Editing a nanobody against a winged helix-turn-helix regulator

The starting design is a nanobody (VHH) of 123 residues, docked mainly through CDR2 and CDR3 onto a winged helix-turn-helix transcriptional regulator from Bacteroidota. All structures and binding changes here come from computation, with nothing measured at the bench.

Target, possibly one domain of the full protein: MGGAIESLTERQVEILELIKENNKIAYREVAQRLEINNSAVQAHFDTLKEKDIIERIGDTRGYWKILKR

Starting nanobody, numbered sequentially: QVQLQESGGGLVQAGDSLRLSCAASGRPLSEYAAGWFRQAPGKEREFVAASLWLLIYADSVKGRFTISRNNAKNTVYLQMNSLKPEDTAVYYCVAIDPDDFLRGRREEYVDYWGQGTQVTVSS

Backbone model:
Amino acid sequence: MGGAIESLTERQVEILELIKENNKIAYREVAQRLEINNSAVQAHFDTLKEKDIIERIGDTRGYWKILKR
Amino acid sequence: QVQLQESGGGLVQAGDSLRLSCAASGRPLSEYAAGWFRQAPGKEREFVAASLWLLIYADSVKGRFTISRNNAKNTVYLQMNSLKPEDTAVYYCVAIDPDDFLRGRREEYVDYWGQGTQVTVSS
Repeated sequence: MGGAIESLTERQVEILELIKENNKIAYREVAQRLEINNSAVQAHFDTLKEKDIIERIGDTRGYWKILKR
Repeated sequence: QVQLQESGGGLVQAGDSLRLSCAASGRPLSEYAAGWFRQAPGKEREFVAASLWLLIYADSVKGRFTISRNNAKNTVYLQMNSLKPEDTAVYYCVAIDPDDFLRGRREEYVDYWGQGTQVTVSS
């Protein structure tokens, strides 16, 4: 993972903390814990994926990998 | 033990820019997440920015402040642009255990604090 270091908002960091606790966390649980709706959660996850911060390993039974360097 | 010394504070007018520096000694700053907190008069210390494998900014400064580091000089910087009177505070350089980086937005996870440098922004 080379190139420029990505910057995140505090909300996006909260999502990374939840993934670190449970890398199989469902969007619904993230939404509940952060008190935001599922579509907002999905948008944050999409942004984290676009920035190469997280990667989905496998399908619906997989897990989230944090791409830390 | 890490010692942190800030410099670059001063009195400026709204809209001005200022660059803070923080020199580390004792251990390489590259072994830590590095960041900044600030404390305005009569208020609690608040998170400003931190840097390790990601850059994290408080919402109030994102887009105006830029954290950077030079590990060869054992130094972390805070470039502050478009300063507002609300940015008036004592600014503290911090070092945070990498394992606590994501939690380092909260002051209780900070391992080392600098002595602070005053930034005053007049209208």

In CDR2, Trp53 rests on target Ile53, Ile66 and Lys68, and Leu54 on target Glu6, Leu8 and Ile53. Leu55 makes backbone hydrogen bonds with target Glu6 and Leu8, while Ile56 touches target Val13. In CDR3, Leu102 lies against the target helix at Val13, Leu16 and Glu17, and Arg105 forms salt bridges with its Glu10 and Glu17. Each step edits the current lead, initially this design, and is compared with it.

The first step combines p.Trp53Asp, p.Leu55His and p.Tyr57Gln in CDR2, and is predicted to bind much more weakly. No reliable pose emerges. Trp53 covered two target isoleucines, which a small, charged aspartate would do poorly, but the packing of Leu55 on target Ile5 and Ser7 and of Tyr57 on target Ser7 is also at stake, so blame is unresolved.

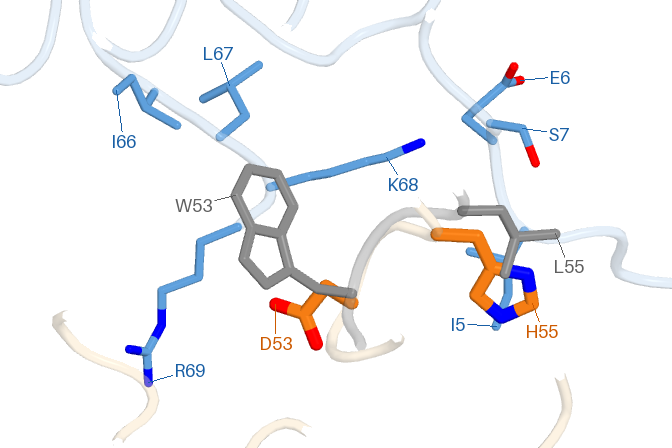
The p.Leu55His and p.Trp53Asp edits near target Ile5, Ser7, Ile66 and Lys68, with old side chains gray, new ones orange and target residues blue. Here and below, any dashes link polar atoms that lie close in one sampled model; a bond that most other predictions lack is treated as absent in the text.

Pairing p.Ile56Leu in CDR2 with p.Leu102Phe in CDR3 gives much weaker predicted binding and an uncertain pose. Both original residues touch target Val13. The replacements are still hydrophobic, so shape may be the problem at either site.

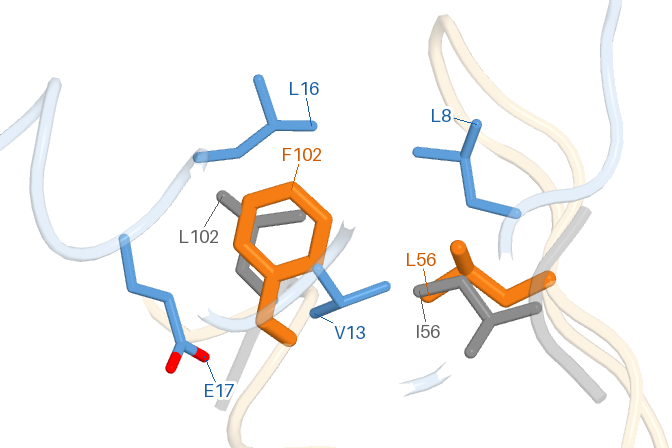
The p.Leu102Phe and p.Ile56Leu edits beside target Leu8, Val13, Leu16 and Glu17.

With p.Leu52Gly and p.Leu55Glu in CDR2 and p.Leu102Gln in CDR3, the nanobody is predicted to bind far more weakly, and cannot be placed with confidence. Leu52 only grazed target Ile5. Glu55 would bring negative charge near target Glu6, and Gln102 a polar group onto target Val13 and Leu16, either of which could hurt.

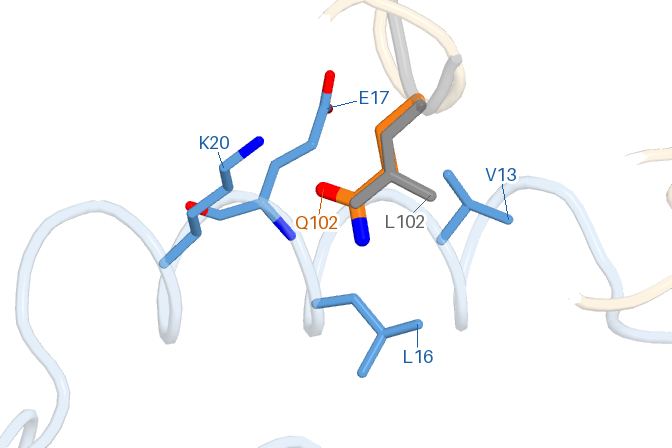
The p.Leu102Gln edit, overlaid on the earlier pose, with target Val13, Leu16, Glu17 and Lys20.

On its own, p.Tyr57Phe in CDR2 leaves predicted binding about the same. The ring stays on target Ser7, a backbone hydrogen bond to target Leu8 appears, and binder Asp59 no longer sits close to the like charge of target Glu10. The hydroxyl seems dispensable, but the lead is unchanged.

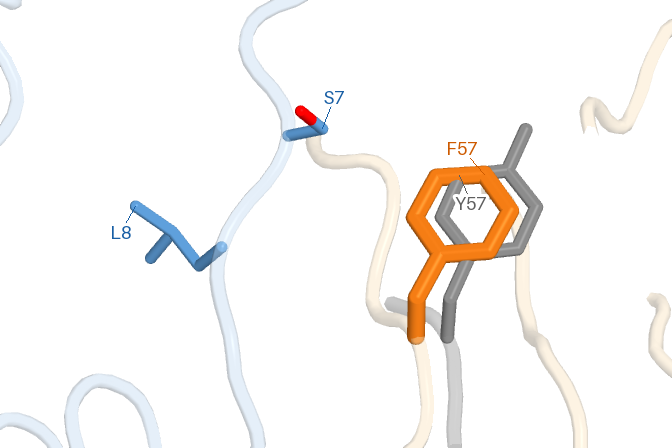
The p.Tyr57Phe edit next to target Ser7 and Leu8.

Next, p.Ile56Leu and p.Leu102Phe are joined by p.Arg106Asn in CDR3, and the variant is predicted to bind much more weakly. Again there is no dependable pose. Arg106 only brushed target Glu17, and replacing it does not rescue the pair of edits around target Val13.

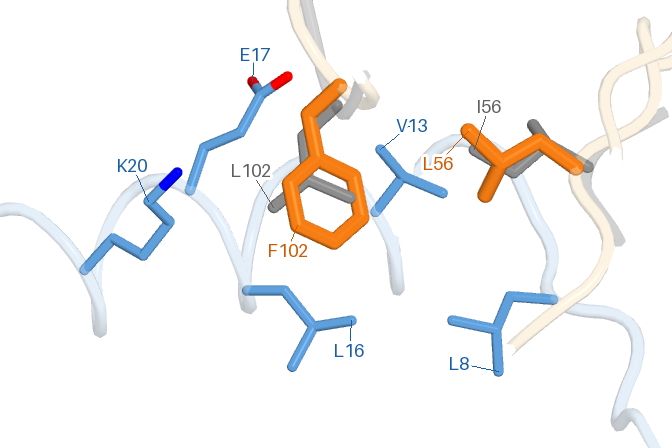
The p.Leu102Phe and p.Ile56Leu edits with target Val13, Leu16, Glu17 and Lys20.

Much weaker binding is also predicted for p.Trp53Phe, p.Leu55Glu and p.Leu102Phe together, with the pose unresolved. Phe53 offers less surface to target Ile53 and Ile66, Glu55 puts an acid near target Glu6, and Phe102 is bulkier against the helix. Their effects cannot be separated.

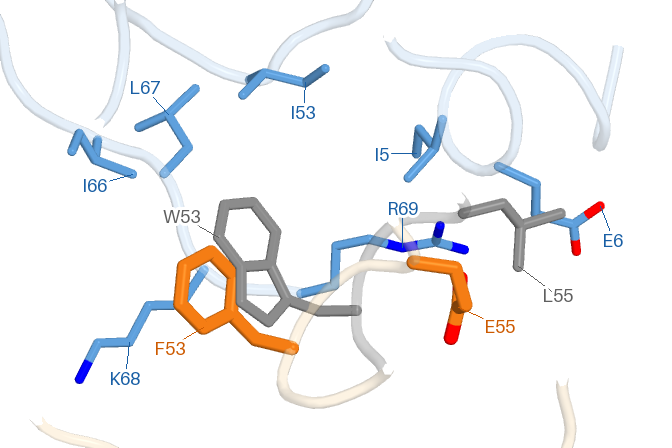
The p.Trp53Phe and p.Leu55Glu edits near target Ile5, Glu6, Ile53, Ile66 and Lys68.

The single CDR2 edit p.Leu52Pro is predicted to bind far more weakly and yields no trustworthy pose. Leu52 hardly meets target Ile5, so lost contact explains little. Proline restricts the backbone and lacks an amide hydrogen, and may distort the stretch leading into binder residues 53 to 57.

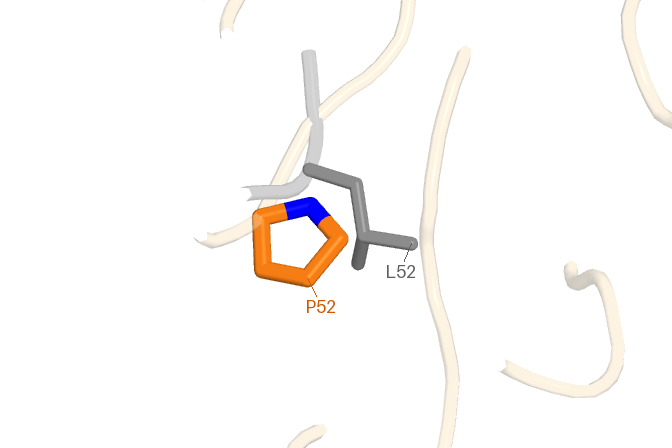
The p.Leu52Pro edit, with no target residue near enough to draw.

Combining p.Tyr57Phe with p.Arg105His and p.Arg106His in CDR3 gives a design predicted to bind more tightly, and it becomes the current lead. Phe57 again hydrogen bonds through its backbone to target Leu8. His105 leans on target Glu10 but gives up both salt bridges and the target Val13 contact, while His106 has no steady partner. In the binder framework, Phe47 now meets target Glu10, and Lys62 reaches target Ser7, though it also nears the positive target Lys51. Binder Asp59's repulsion from target Glu10 disappears. Since Phe57 alone was neutral, the histidines probably contribute, perhaps by letting the nanobody settle differently.

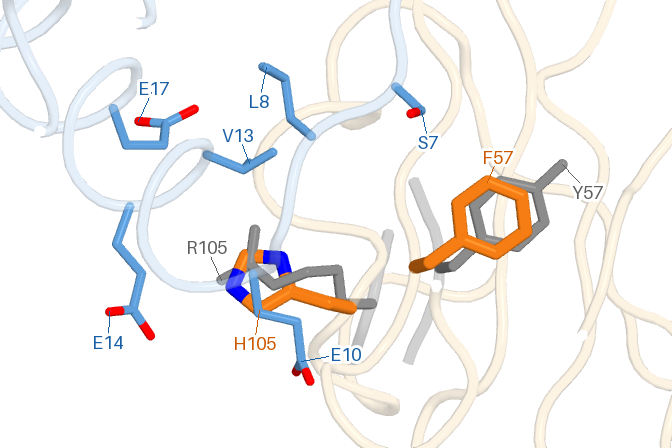
The p.Arg105His and p.Tyr57Phe edits with target Ser7, Leu8, Glu10, Val13 and Glu17.

Adding p.Leu55Asn and p.Leu102Ile makes no appreciable difference to predicted binding, and neither is kept. Asn55 preserves the backbone bonds to target Glu6 and Leu8 but loses target Ile5. Ile102 holds target Leu16 and Glu17, trading Val13 for Lys20. Binder His105 and His106 gain hydrogen bonds to target Glu17, while binder Arg103 loses its salt bridge there. Gains and losses may roughly cancel.

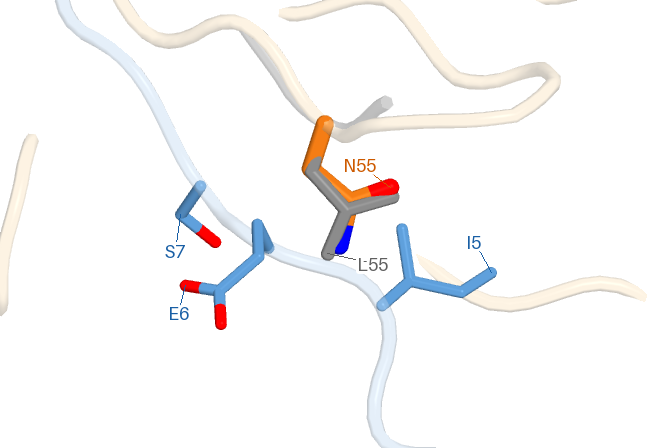
The p.Leu55Asn edit beside target Ile5, Glu6 and Ser7.

After p.Asp99Glu in CDR3, the design is predicted to bind much more weakly, with no convincing pose. Asp99 was only just in reach of target Lys20 and the charge is unchanged, so the contacts do not explain this.

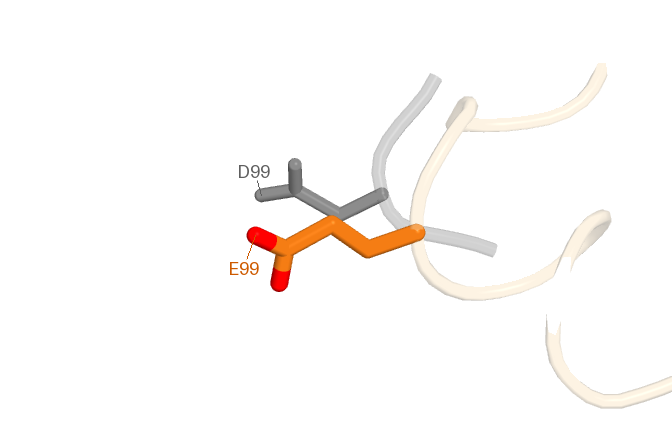
The p.Asp99Glu edit overlaid on the earlier pose, with no target residue close enough to show.

The CDR3 edit p.Arg103Asn is predicted to bind more weakly. Arg103 lay against target Glu17 and formed a salt bridge with it, whereas Asn103 scarcely reaches it. Binder Trp53 also loses target Ile66. An interaction appears to be removed with nothing in its place.

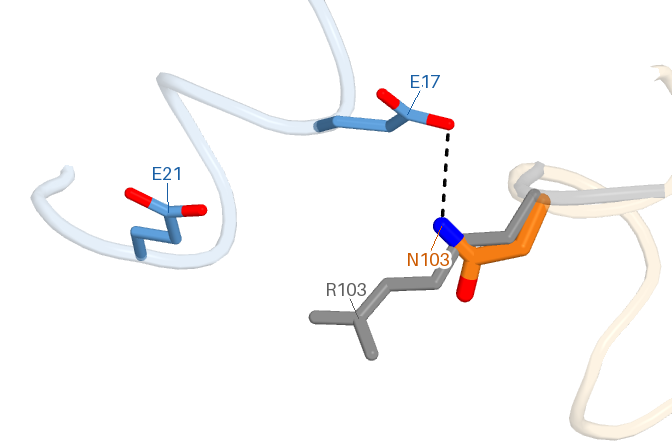
The p.Arg103Asn edit near target Glu17 and Glu21.

For p.Asp59Ile in CDR2, predicted binding is far weaker and the placement unreliable. Asp59 only skims target Thr9 and Glu10. A branched hydrophobic group may suit this polar edge badly, but the contacts offer no clear cause.

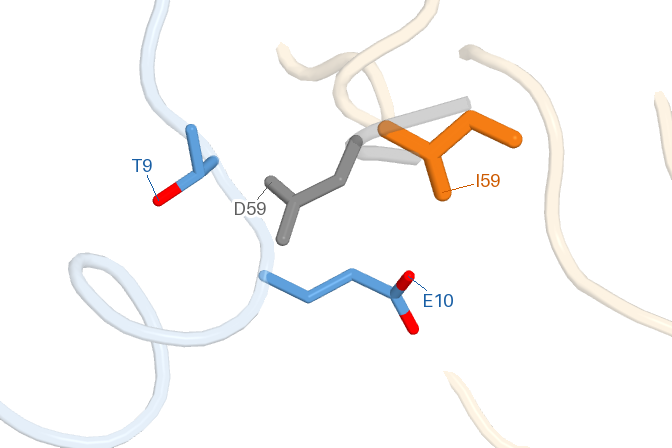
The p.Asp59Ile edit, overlaid on the earlier pose, by target Thr9 and Glu10.

A step with p.Leu55Thr, p.Phe57Tyr and p.His105Arg is predicted to bind much more weakly, and no pose is well supported. The latter two restore starting residues at target Ser7 and Glu10. Threonine branches next to the backbone and might disturb the bonds from position 55 to target Glu6 and Leu8, though it is not tested alone.

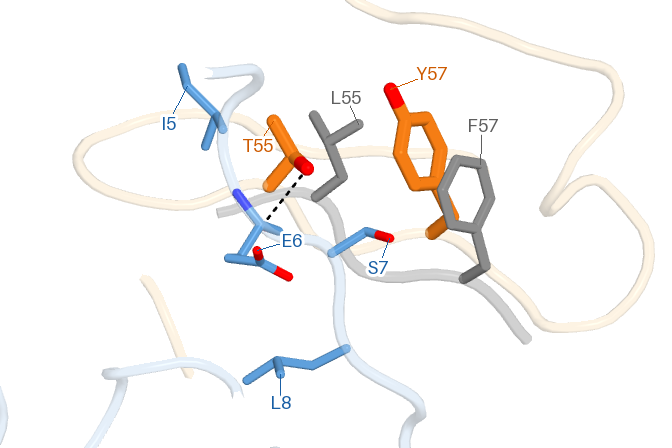
The p.Leu55Thr and p.Phe57Tyr edits with target Ile5, Glu6, Ser7 and Leu8.

With p.Arg103Ser in CDR3, the nanobody is predicted to bind more tightly, and this becomes the current lead. A hydrogen bond to target Glu17 replaces the salt bridge. Binder His105 also bonds to that glutamate, and binder Asp99 gains a backbone hydrogen bond to target Lys20. Serine's small hydroxyl side chain may let the loop settle closer while engaging Glu17, which asparagine hardly did.

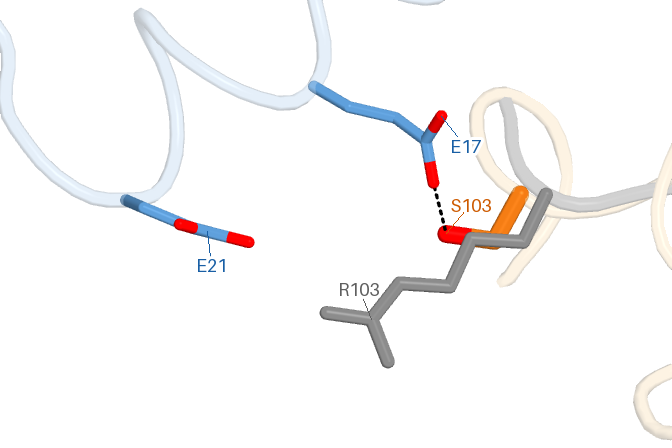
The p.Arg103Ser edit near target Glu17 and Glu21.

Together, p.Leu52Gly and p.Asp99Glu give tighter predicted binding, and both pass into the current lead. Gly52 grazes target Ile5 as leucine did, Glu99 loses the backbone bond to target Lys20, and binder His105 gains a hydrogen bond to target Glu10. Any benefit looks indirect, perhaps through loop shape. Glu99 alone was strongly disfavored on the earlier lead, so its effect seems to depend on Gly52, Ser103 or both.

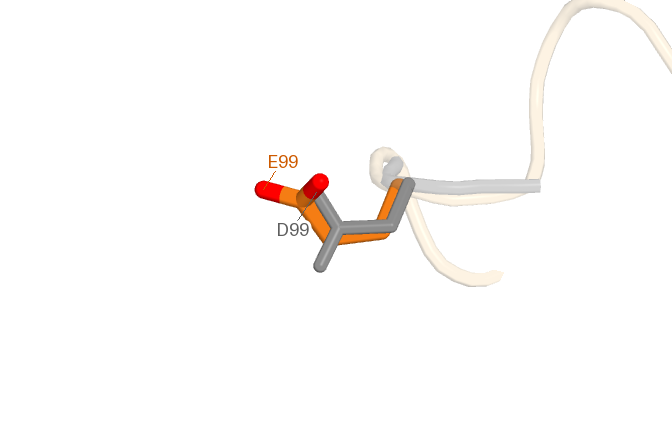
The p.Asp99Glu edit, with no target residue within drawing range.

The combination of p.Asp59Ser, p.Leu102Gly and p.Ser103Gly is predicted to bind far more weakly, leaving the pose in doubt. Asp59 had little target contact, but the glycines remove Leu102's cover of target Val13 and Leu16 and the hydroxyl facing target Glu17. They may also loosen CDR3.

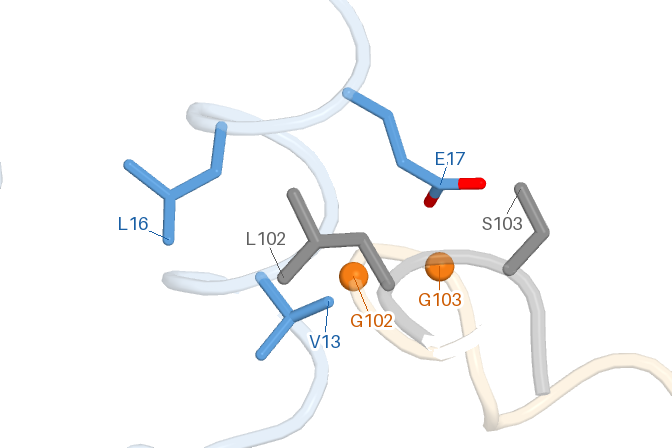
The p.Leu102Gly and p.Ser103Gly edits, overlaid on the earlier pose, with target Val13, Leu16 and Glu17.

Making p.Ser103Tyr gives a variant predicted to bind more weakly. Tyrosine rests against target Glu17 without serine's hydrogen bond, and binder His105 stops packing there. A hydroxyl at the end of a large ring seems a poor substitute for one near the backbone.

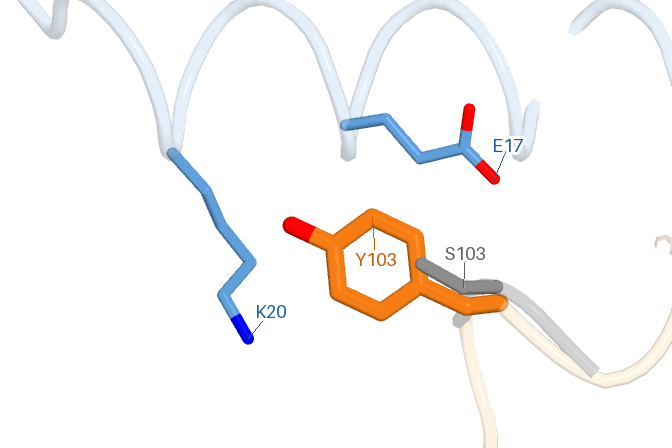
The p.Ser103Tyr edit beside target Glu17 and Lys20.

With p.Leu54Pro and p.Ala58His in CDR2 and p.Glu99Leu in CDR3, much weaker binding is predicted and no credible pose forms. Ala58 and Glu99 only brushed target Glu10 and Lys20, respectively. Losing Leu54's fit against target Glu6, Leu8 and Ile53, with proline beside the backbone pairing, is a plausible but unisolated cause.

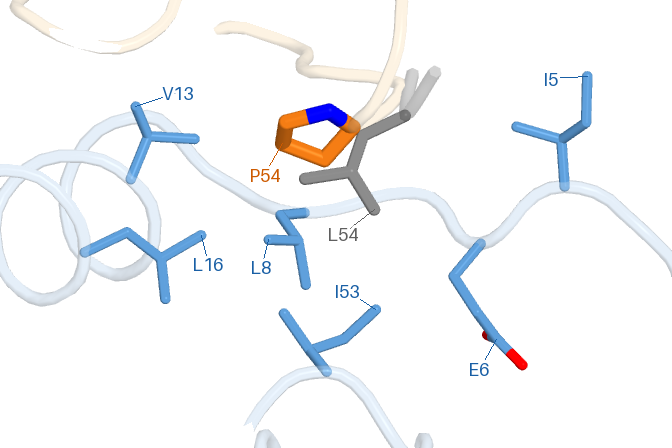
The p.Leu54Pro edit, overlaid on the earlier pose, near target Glu6, Leu8 and Ile53.

The best design overall carries p.Leu52Gly, p.Tyr57Phe, p.Asp99Glu, p.Ser103 in place of arginine, p.Arg105His and p.Arg106His. It is predicted to bind much more tightly than the start, with a confidently modelled interface.

Final nanobody: QVQLQESGGGLVQAGDSLRLSCAASGRPLSEYAAGWFRQAPGKEREFVAASGWLLIFADSVKGRFTISRNNAKNTVYLQMNSLKPEDTAVYYCVAIDPEDFLSGHHEEYVDYWGQGTQVTVSS

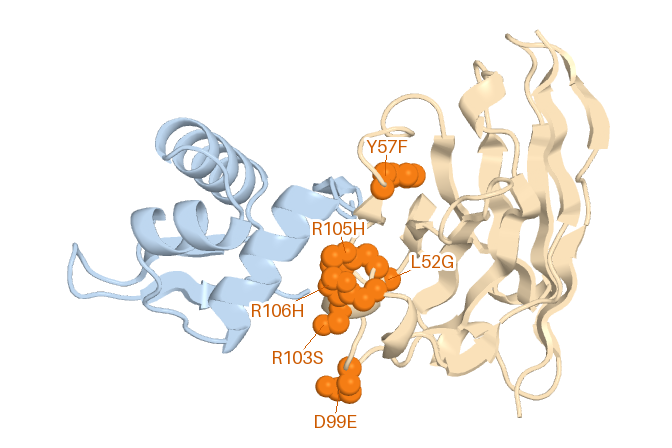
The whole final complex, with the target pale blue, the binder pale orange and side chains that differ from the start as orange spheres.

For this target, the predictions favor a CDR2 that pairs backbone to backbone, through binder 55 and 57, with target Glu6, Leu8 and Glu10. Position 55 takes leucine, or asparagine alongside Ile102, and 57 an aromatic ring. Hydrophobic cover comes from Trp53 on target Ile66 and Lys68, Leu54 on target Leu8 and Ile53, Ile56 on target Val13, and Leu102 on target Val13 and Leu16, although these were only edited in combinations. Binder Phe47 and Lys62 add framework contacts. At target Glu10 and Glu17, the predictions favor the hydrogen bonding set of Ser103, His105 and His106 over the original arginines.

They argue against proline at binder 52, isoleucine at 59, and asparagine or tyrosine at 103. Phenylalanine at 102 and glutamate at 55 are suspect, since every combination containing either fared badly. Glu99 is favored only in the company of Gly52 and Ser103, so even residues that hardly touch the target need checking in context.